# Fitting a nanobody to a DUF2845 protein

How can one binder suit both oily and charged side chains? This site, on a DUF2845 domain-containing protein from Betaproteobacteria, sets phenylalanine and methionine beside glutamate and lysine on a helix, with a partly polar strand nearby.

The target sequence: MKTLCLIALFCSSTMAFADSMRCEQSLVSTGDPLFMAQEKCGPPSDKREYSVPATYTNRHGKTVVDPNKRAAEHQVWTYNFGPNRLMVRINAINNKIEQIETLGYGK

The starting nanobody: QVQLQESGGGLVQAGGSLRLSCAASGSTPGIKYMGWYRQAPGKQREFVAISHGRRTEVAGSVKGRFTISRDNAKNTVYLQMNSLEPEDTAVYYCNVLILGREYWGQGTQVTVSA

Predicted starting complex, target first:
């Protein structure tokens, strides 16, 4: 009973994928450079950044860092537009917006 | 109001070059960025290049072949397109952001023949 309720609460997440995020009279879309989100929508409420090294499988079957390729720079931006609008999360790789997600209402 | 005048499109053979221009006129106080998108038949409009302050960004599909530059005194952005391929055939749109508002040109056709 308790485990099923926890699973049900977890499964009731209201996330959805979108092609774009609207800000005033402007639109930010997947494929856009990330800085356009800041120019059109202002700074995000939260930023997270991390690097993912380029890798390859060597002749021994191991995954190793590729010294000839630069790490991919990931950024996750969250926009909280207040309680009357759904929050938006932007995932970008190397300053290119790869994914836009709608989340729950903001605060 | 803002008017965008695009020029430089046309028909070119593969391997050739074209230079697109877009001049912004009218109420253009404090242009934030100027750039280019393109749309091929049956495809979604896609980002090509943008100039924002001292920064430029170019889409990966055209990196190394296309270069964007900007003349702030003339409020004009240029797209130098080299080593053109048939896959570059599209309508190219100028895109400008002024005071939080987007403006789009009417588009200029670029056709690259084999």
């Amino acid at each position: 009973m308790k485990t099923l309720c926890l699973i049900a609460l977890f499964c009731s997440s209201t996330m959805a994928f979108a092609d774009s995020m609207r800000c005033e009279q402007s639109l930010v879309s997947t494929g856009d450079p990330l800085f356009m989100a800041q120019e059109k929508c202002g700074p995000p409420s939260d930023k997270r950044e991390y690097s993912v090294p380029a890798t390859y499988t060597n002749r021994h079957g191991k995954t190793v860092v590729d010294p000839n390729k630069r790490a991919a720079e990931h950024q996750v931006w969250t926009y909280n537009f207040g309680p009357n609008r759904l929050m938006v999360r932007i995932n970008a790789i190397n300053n290119k917006i790869e994914q836009i997600e709608t989340l729950g209402y903001g605060k | 109001q803002v008017q965008l005048q695009e020029s430089g499109g046309g028909l070119v053979q593969a391997g050739g070059s074209l230079r697109l221009s877009c001049a912004a006129s009218g109420s253009t106080p404090g242009i934030k960025y100027m750039g280019w998108y393109r749309q091929a038949p049956g495809k979604q409009r896609e980002f090509v290049a943008i100039s924002h302050g001292r920064r430029t960004e170019v889409a990966g599909s055209v990196k190394g072949r296309f270069t964007i530059s900007r003349d702030n005194a003339k409020n004009t952005v240029y797209l130098q397109m080299n080593s053109l391929e048939p896959e570059d055939t599209a309508v190219y749109y100028c895109n400008v952001l002024i005071l939080g508002r987007e403006y789009w040109g009417q588009g200029t056709q670029v056709t690259v023949s084999a």

All structures and changes in binding here are predicted, not measured. Numbering runs sequentially along each chain, without an antibody scheme. Mutations are always in the binder, and each candidate is compared with the template, the best design so far.

## The loops near the target's glutamates

Suppose someone claims that Gly100Arg, in CDR3, makes a better binder. Do you agree? The prediction does. Glycine's backbone hydrogen bond to target Ser26 gives way to a salt bridge with target Glu24, and binder Arg101 now rests against target Gln25. Pairing opposite charges probably helps, and this candidate becomes the template.

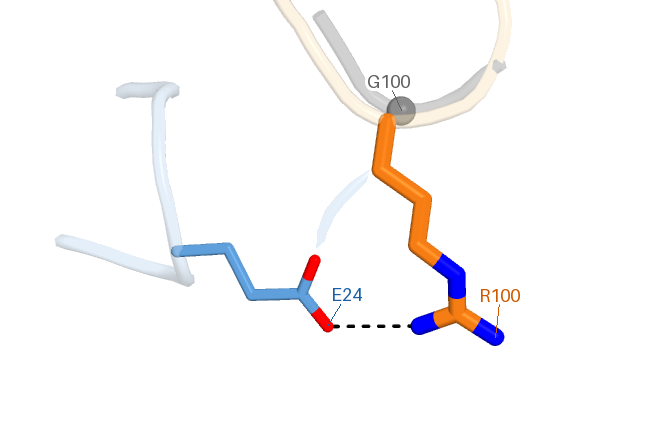
Gly100Arg beside target Glu24, with the old side chain gray, the new one orange and target residues blue. Throughout, dashed lines are the polar contacts of just the one model drawn; some don't hold up in repeat predictions, and the text doesn't count them.

Is predicted binding lower or higher after Lys32Glu, in CDR1? Lower. The lysine only grazes target Glu39, but glutamate puts a like charge near it. Repulsion likely outweighs the added packing of binder Glu102 against target Lys40.

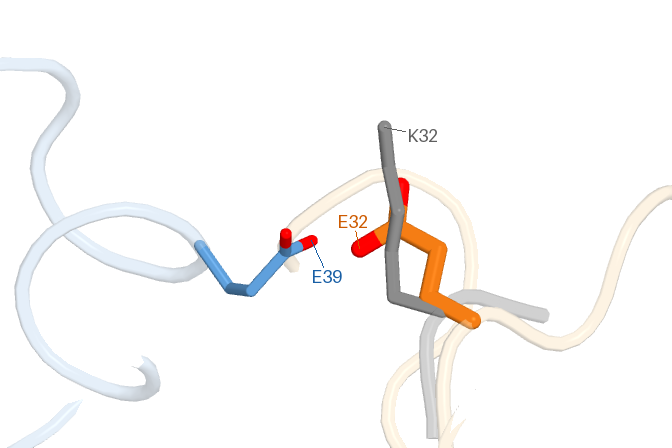
Lys32Glu beside target Glu39.

## CDR2 and CDR3 across the helix and strand

What is the net effect of Ile50Val/Arg55Lys/Leu97Ile/Arg100Gln? A large predicted loss, with no reliable placement of the binder. In the template, Ile50 covers target Phe35 and Met36, Arg55 brushes Phe35, Leu97 meets target Glu39 and Lys40, and Arg100 holds the salt bridge. No single mutation can be blamed.

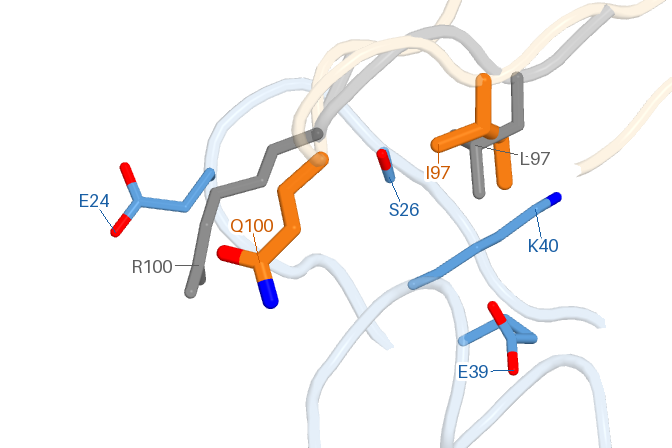
Arg100Gln and Leu97Ile with target Glu24, Ser26, Glu39 and Lys40.

Would you agree that Arg100Gln/Glu102Asp improves on the template? The prediction says it binds worse. Aspartate keeps glutamate's contacts: packing against target Ser26, a hydrogen bond to the Leu27 backbone and a salt bridge to Lys40. Neutral glutamine merely skims the target's strand, so the lost bridge to Glu24 is the likelier cause.

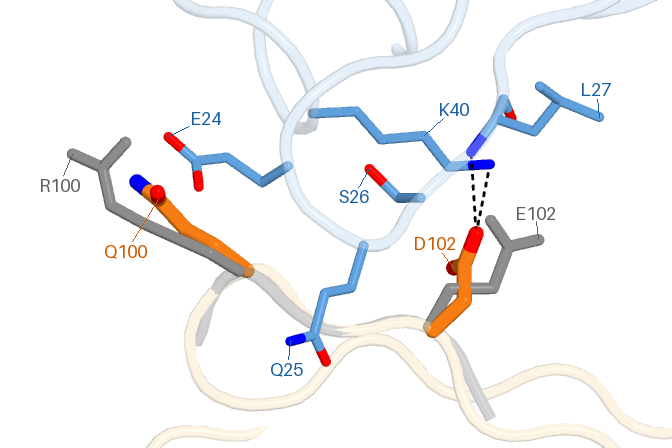
Glu102Asp and Arg100Gln with target Glu24, Ser26, Leu27 and Lys40.

Does Arg55Leu/Glu57Tyr/Leu97Trp/Glu102Leu lower or raise binding? It lowers it sharply in the prediction, leaving no trustworthy pose. Leucine cannot reproduce Glu102's side-chain bonds to target Leu27 and Lys40. The new rings might also crowd the target, near Pro33 and Phe35 for position 57, or Glu39 and Lys40 for position 97.

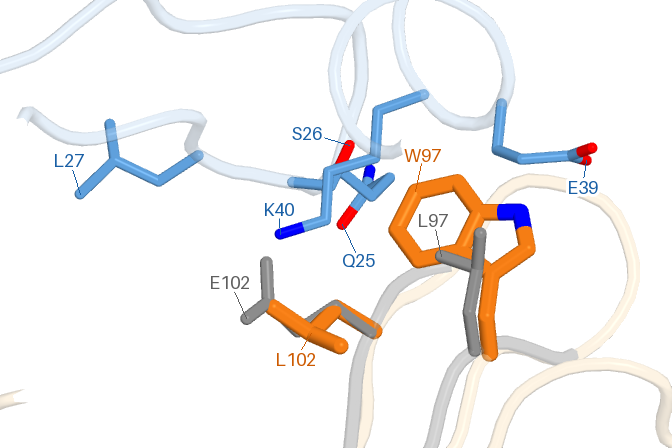
Leu97Trp and Glu102Leu overlaid on the template's pose, with target Ser26, Leu27, Glu39 and Lys40.

On balance, what does Glu57Val/Leu97Tyr/Ile98Arg/Glu102Asp do? It brings a predicted gain and becomes the template. Tyr97 keeps leucine's contacts and also reaches target Ser26. Val57 meets target Pro33 and Phe35 as glutamate did, without bringing a charge to those nonpolar rings. Asp102 preserves its predecessor's bonds, Arg98 has no lasting contact, and framework Tyr37 leaves target Met36. The credit belongs to the set.

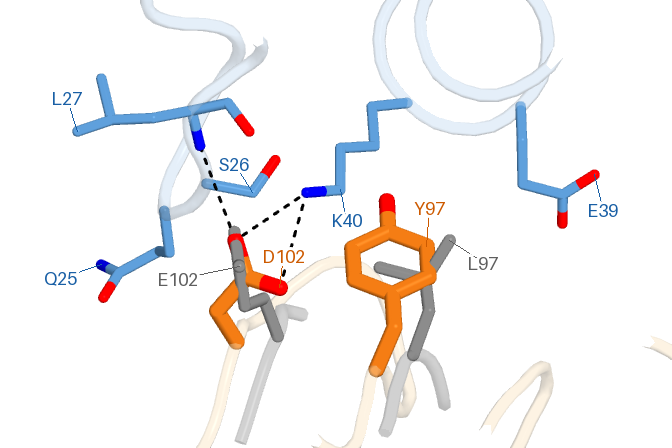
Glu102Asp and Leu97Tyr with target Ser26, Leu27, Glu39 and Lys40.

## CDR1 and the face of the helix

Is Tyr33Arg/Arg101Lys a better binder than the template? No, it is predicted to be far worse, with no dependable pose. Tyr33 packs against target Met36 and Lys40 and hydrogen-bonds to the latter, so arginine could bring like charges together. Arg101's contact with target Gln25 may suffer too.

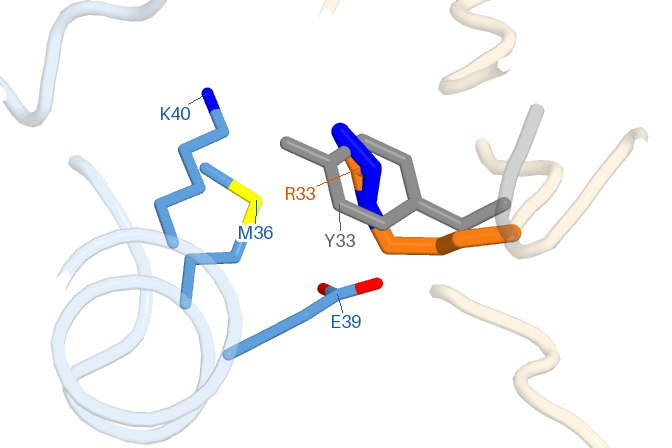
Tyr33Arg with target Met36, Glu39 and Lys40.

Does binding fall or rise with Tyr33Leu/Arg55Leu? It is predicted to rise greatly, and both mutations are carried forward. Leu33 gives up target Lys40 to lie against Phe35 and Met36, while Leu55 packs onto the Phe35 ring that arginine hardly reached. Binder Phe47 loses target Met36, but Arg100 and Asp102 gain backbone-to-backbone hydrogen bonds with target Gln25. Burying the oily patch while pairing with the strand plausibly explains the gain.

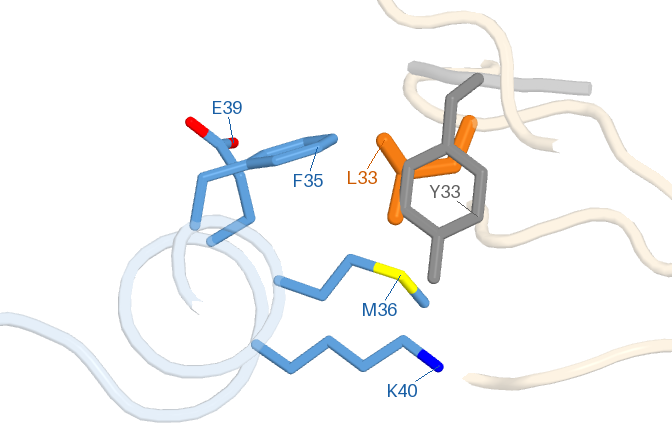
Tyr33Leu with target Phe35, Met36, Glu39 and Lys40.

What is the net result of Leu33Trp/Asp102Glu? A predicted loss. Tryptophan extends leucine's reach to target Glu39 and Lys40. Glu102 keeps the Lys40 salt bridge but loses target Gln25, Ser26 and Leu27. Glutamate held the last two in earlier templates, so the bulky ring may be helping to pry CDR3 from the strand.

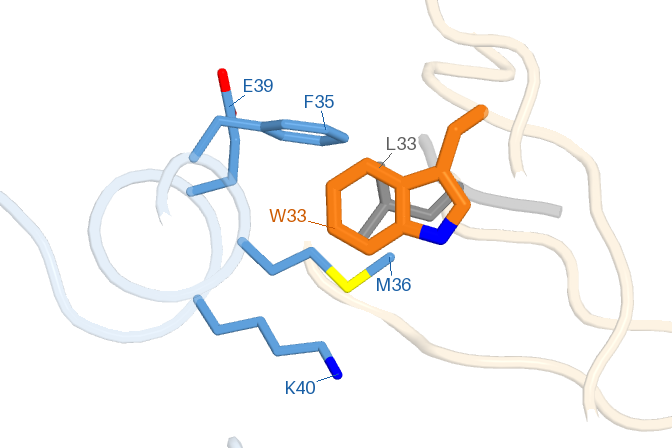
Leu33Trp with target Phe35, Met36, Glu39 and Lys40.

## Where the loops meet the strand and the helix edges

Would you back the claim that Leu55Ala/Tyr97Phe/Arg100Ser/Arg101Trp binds better? The prediction goes against it: binding is weaker. Phe97 and Trp101 keep their predecessors' contacts, and Ser100 hydrogen-bonds to target Glu24. However, Ala55 loses target Phe35 and binder Ile50 loses target Met36, suggesting that the oily patch is less well covered.

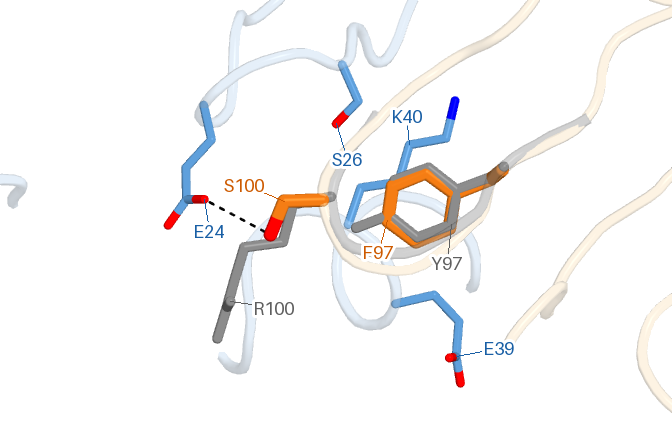
Arg100Ser and Tyr97Phe with target Glu24, Ser26, Glu39 and Lys40.

Is binding weaker or stronger after Leu33Phe/Leu55Val/Tyr97Trp/Arg101His? Weaker, as modelled. Phe33 reaches target Glu39 and Lys40, Trp97 hydrogen-bonds to target Ser26, and His101 stays against target Gln25. Binder Arg100 gains polar contacts, including a salt bridge to target Glu24, but loses its backbone bond to Gln25. Val55 loses target Phe35 and Ile50 loses target Met36, again suggesting poorer nonpolar packing.

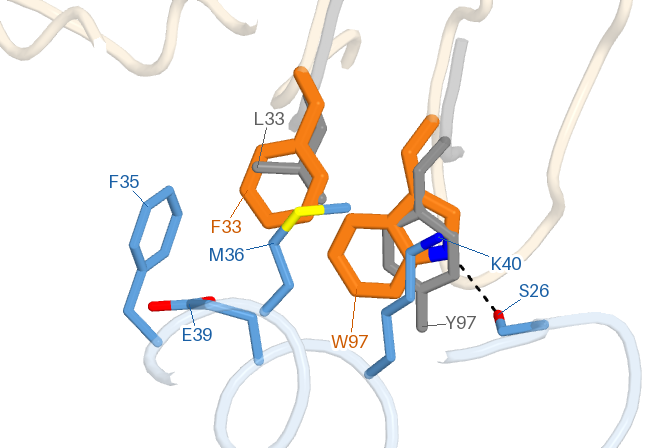
Leu33Phe and Tyr97Trp with target Ser26, Phe35, Met36, Glu39 and Lys40.

Where does Val57Arg/Arg101Gln leave binding overall? At a predicted loss. The two positions still touch target Pro33 and Gln25, respectively, though binder Leu33 slips off target Phe35. The contacts explain little beyond that.

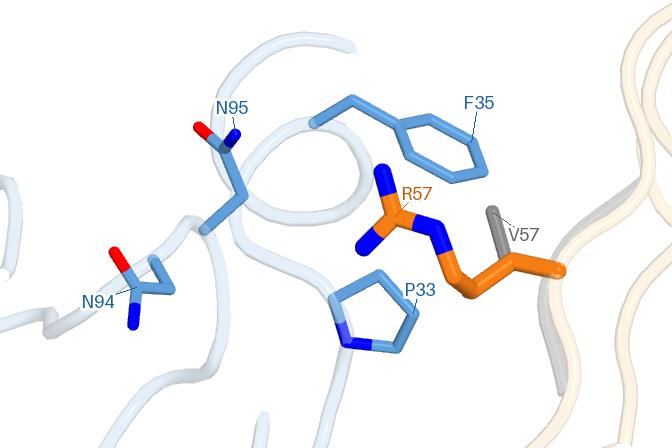
Val57Arg with target Pro33, Phe35, Asn94 and Asn95.

Can we call Leu33Phe/Tyr97Gln/Arg100Asp/Arg101Leu an improvement? No, predicted binding is far worse and the pose is uncertain. Asp100 would face the like charge of target Glu24, and Gln97 removes the ring lying against target Ser26 and Lys40. Either could contribute, as could the other two mutations.

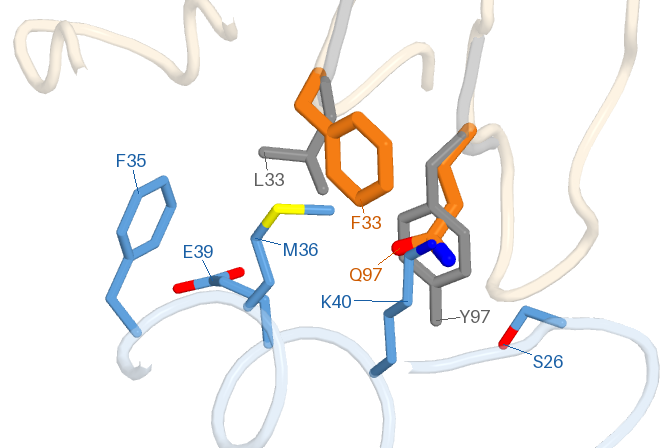
Leu33Phe and Tyr97Gln overlaid on the template's pose, with target Ser26, Phe35, Met36, Glu39 and Lys40.

## Around the target's Phe35, Met36 and Gln25

Is binding lower or higher with Ile50Tyr, in CDR2? Far lower, by prediction. Tyrosine keeps isoleucine's contacts with target Phe35 and Met36 and adds Pro33. Binder Phe47 regains Met36 and Arg101 hydrogen-bonds to target Gln25, yet Leu33 loses Phe35. The ring is probably too bulky for this space, despite the added contacts.

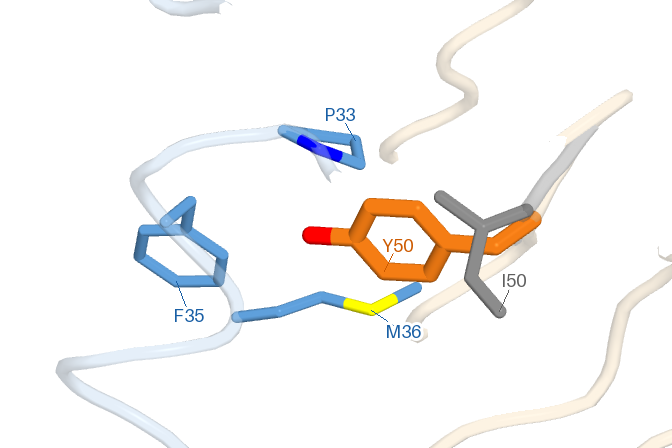
Ile50Tyr with target Pro33, Phe35 and Met36.

What is the net effect of Leu33Ser/Arg101Asn? A large computed loss. Asn101 still meets target Gln25, but small, polar serine loses target Phe35 and scarcely reaches Met36. The uncovered patch is the likelier cause.

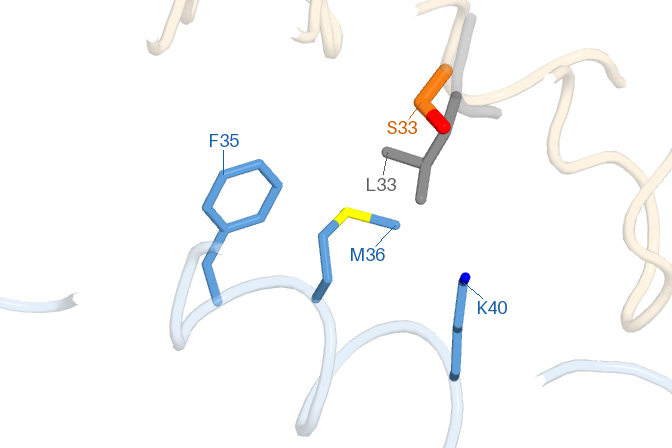
Leu33Ser with target Phe35, Met36 and Lys40.

Would you agree that Arg101Gln/Asp102Glu binds better? The prediction disagrees: it is far worse, with no credible pose. In the template both positions touch target Gln25, and Asp102 also holds Ser26, Leu27 and Lys40. A longer acid may fit this arrangement poorly, but neither mutation is tested alone.

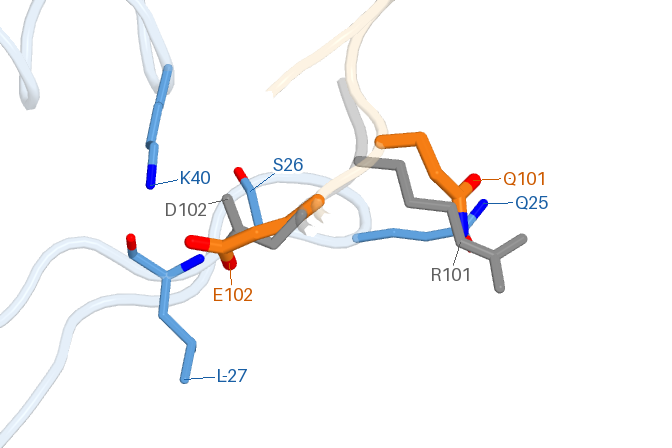
Asp102Glu and Arg101Gln overlaid on the template's pose, with target Gln25, Ser26, Leu27 and Lys40.

## What the site asks of a binder

The best design carries Tyr33Leu/Arg55Leu/Glu57Val/Leu97Tyr/Ile98Arg/Gly100Arg/Glu102Asp. It is predicted to bind far better than the start, with a confidently modelled interface.

Its sequence: QVQLQESGGGLVQAGGSLRLSCAASGSTPGIKLMGWYRQAPGKQREFVAISHGRLTVVAGSVKGRFTISRDNAKNTVYLQMNSLEPEDTAVYYCNVYRLRRDYWGQGTQVTVSA

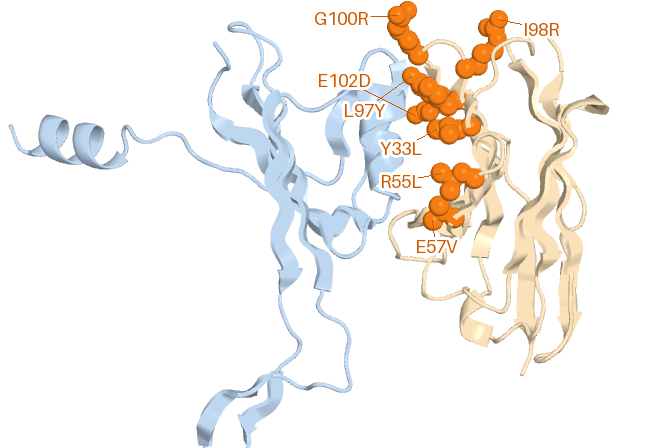
The final complex, with the target pale blue, the binder pale orange and side chains that differ from the start as orange spheres.

The predictions favor medium-sized aliphatic side chains over the target's Pro33, Phe35 and Met36, supplied by binder Leu33, Ile50, Leu55 and Val57. Around them, binder His52 hydrogen-bonds to target Glu39, while framework Tyr37 and Phe47 meet target Asp32.

Along the strand, they favor an aromatic Tyr97 against target Ser26 and Lys40, Arg100 beside target Glu24, and Arg101 against target Gln25. A short acid, Asp102, links the target's Leu27 backbone to Lys40, and positions 100 and 102 pair their backbones with target Gln25.

They disfavor an acid at binder position 32, near target Glu39, and tyrosine at position 50. With less certainty, since these mutations come in groups, they also argue against bulky, charged or small polar residues at 33, shorter ones at 55, and losing the charges at 100 to 102.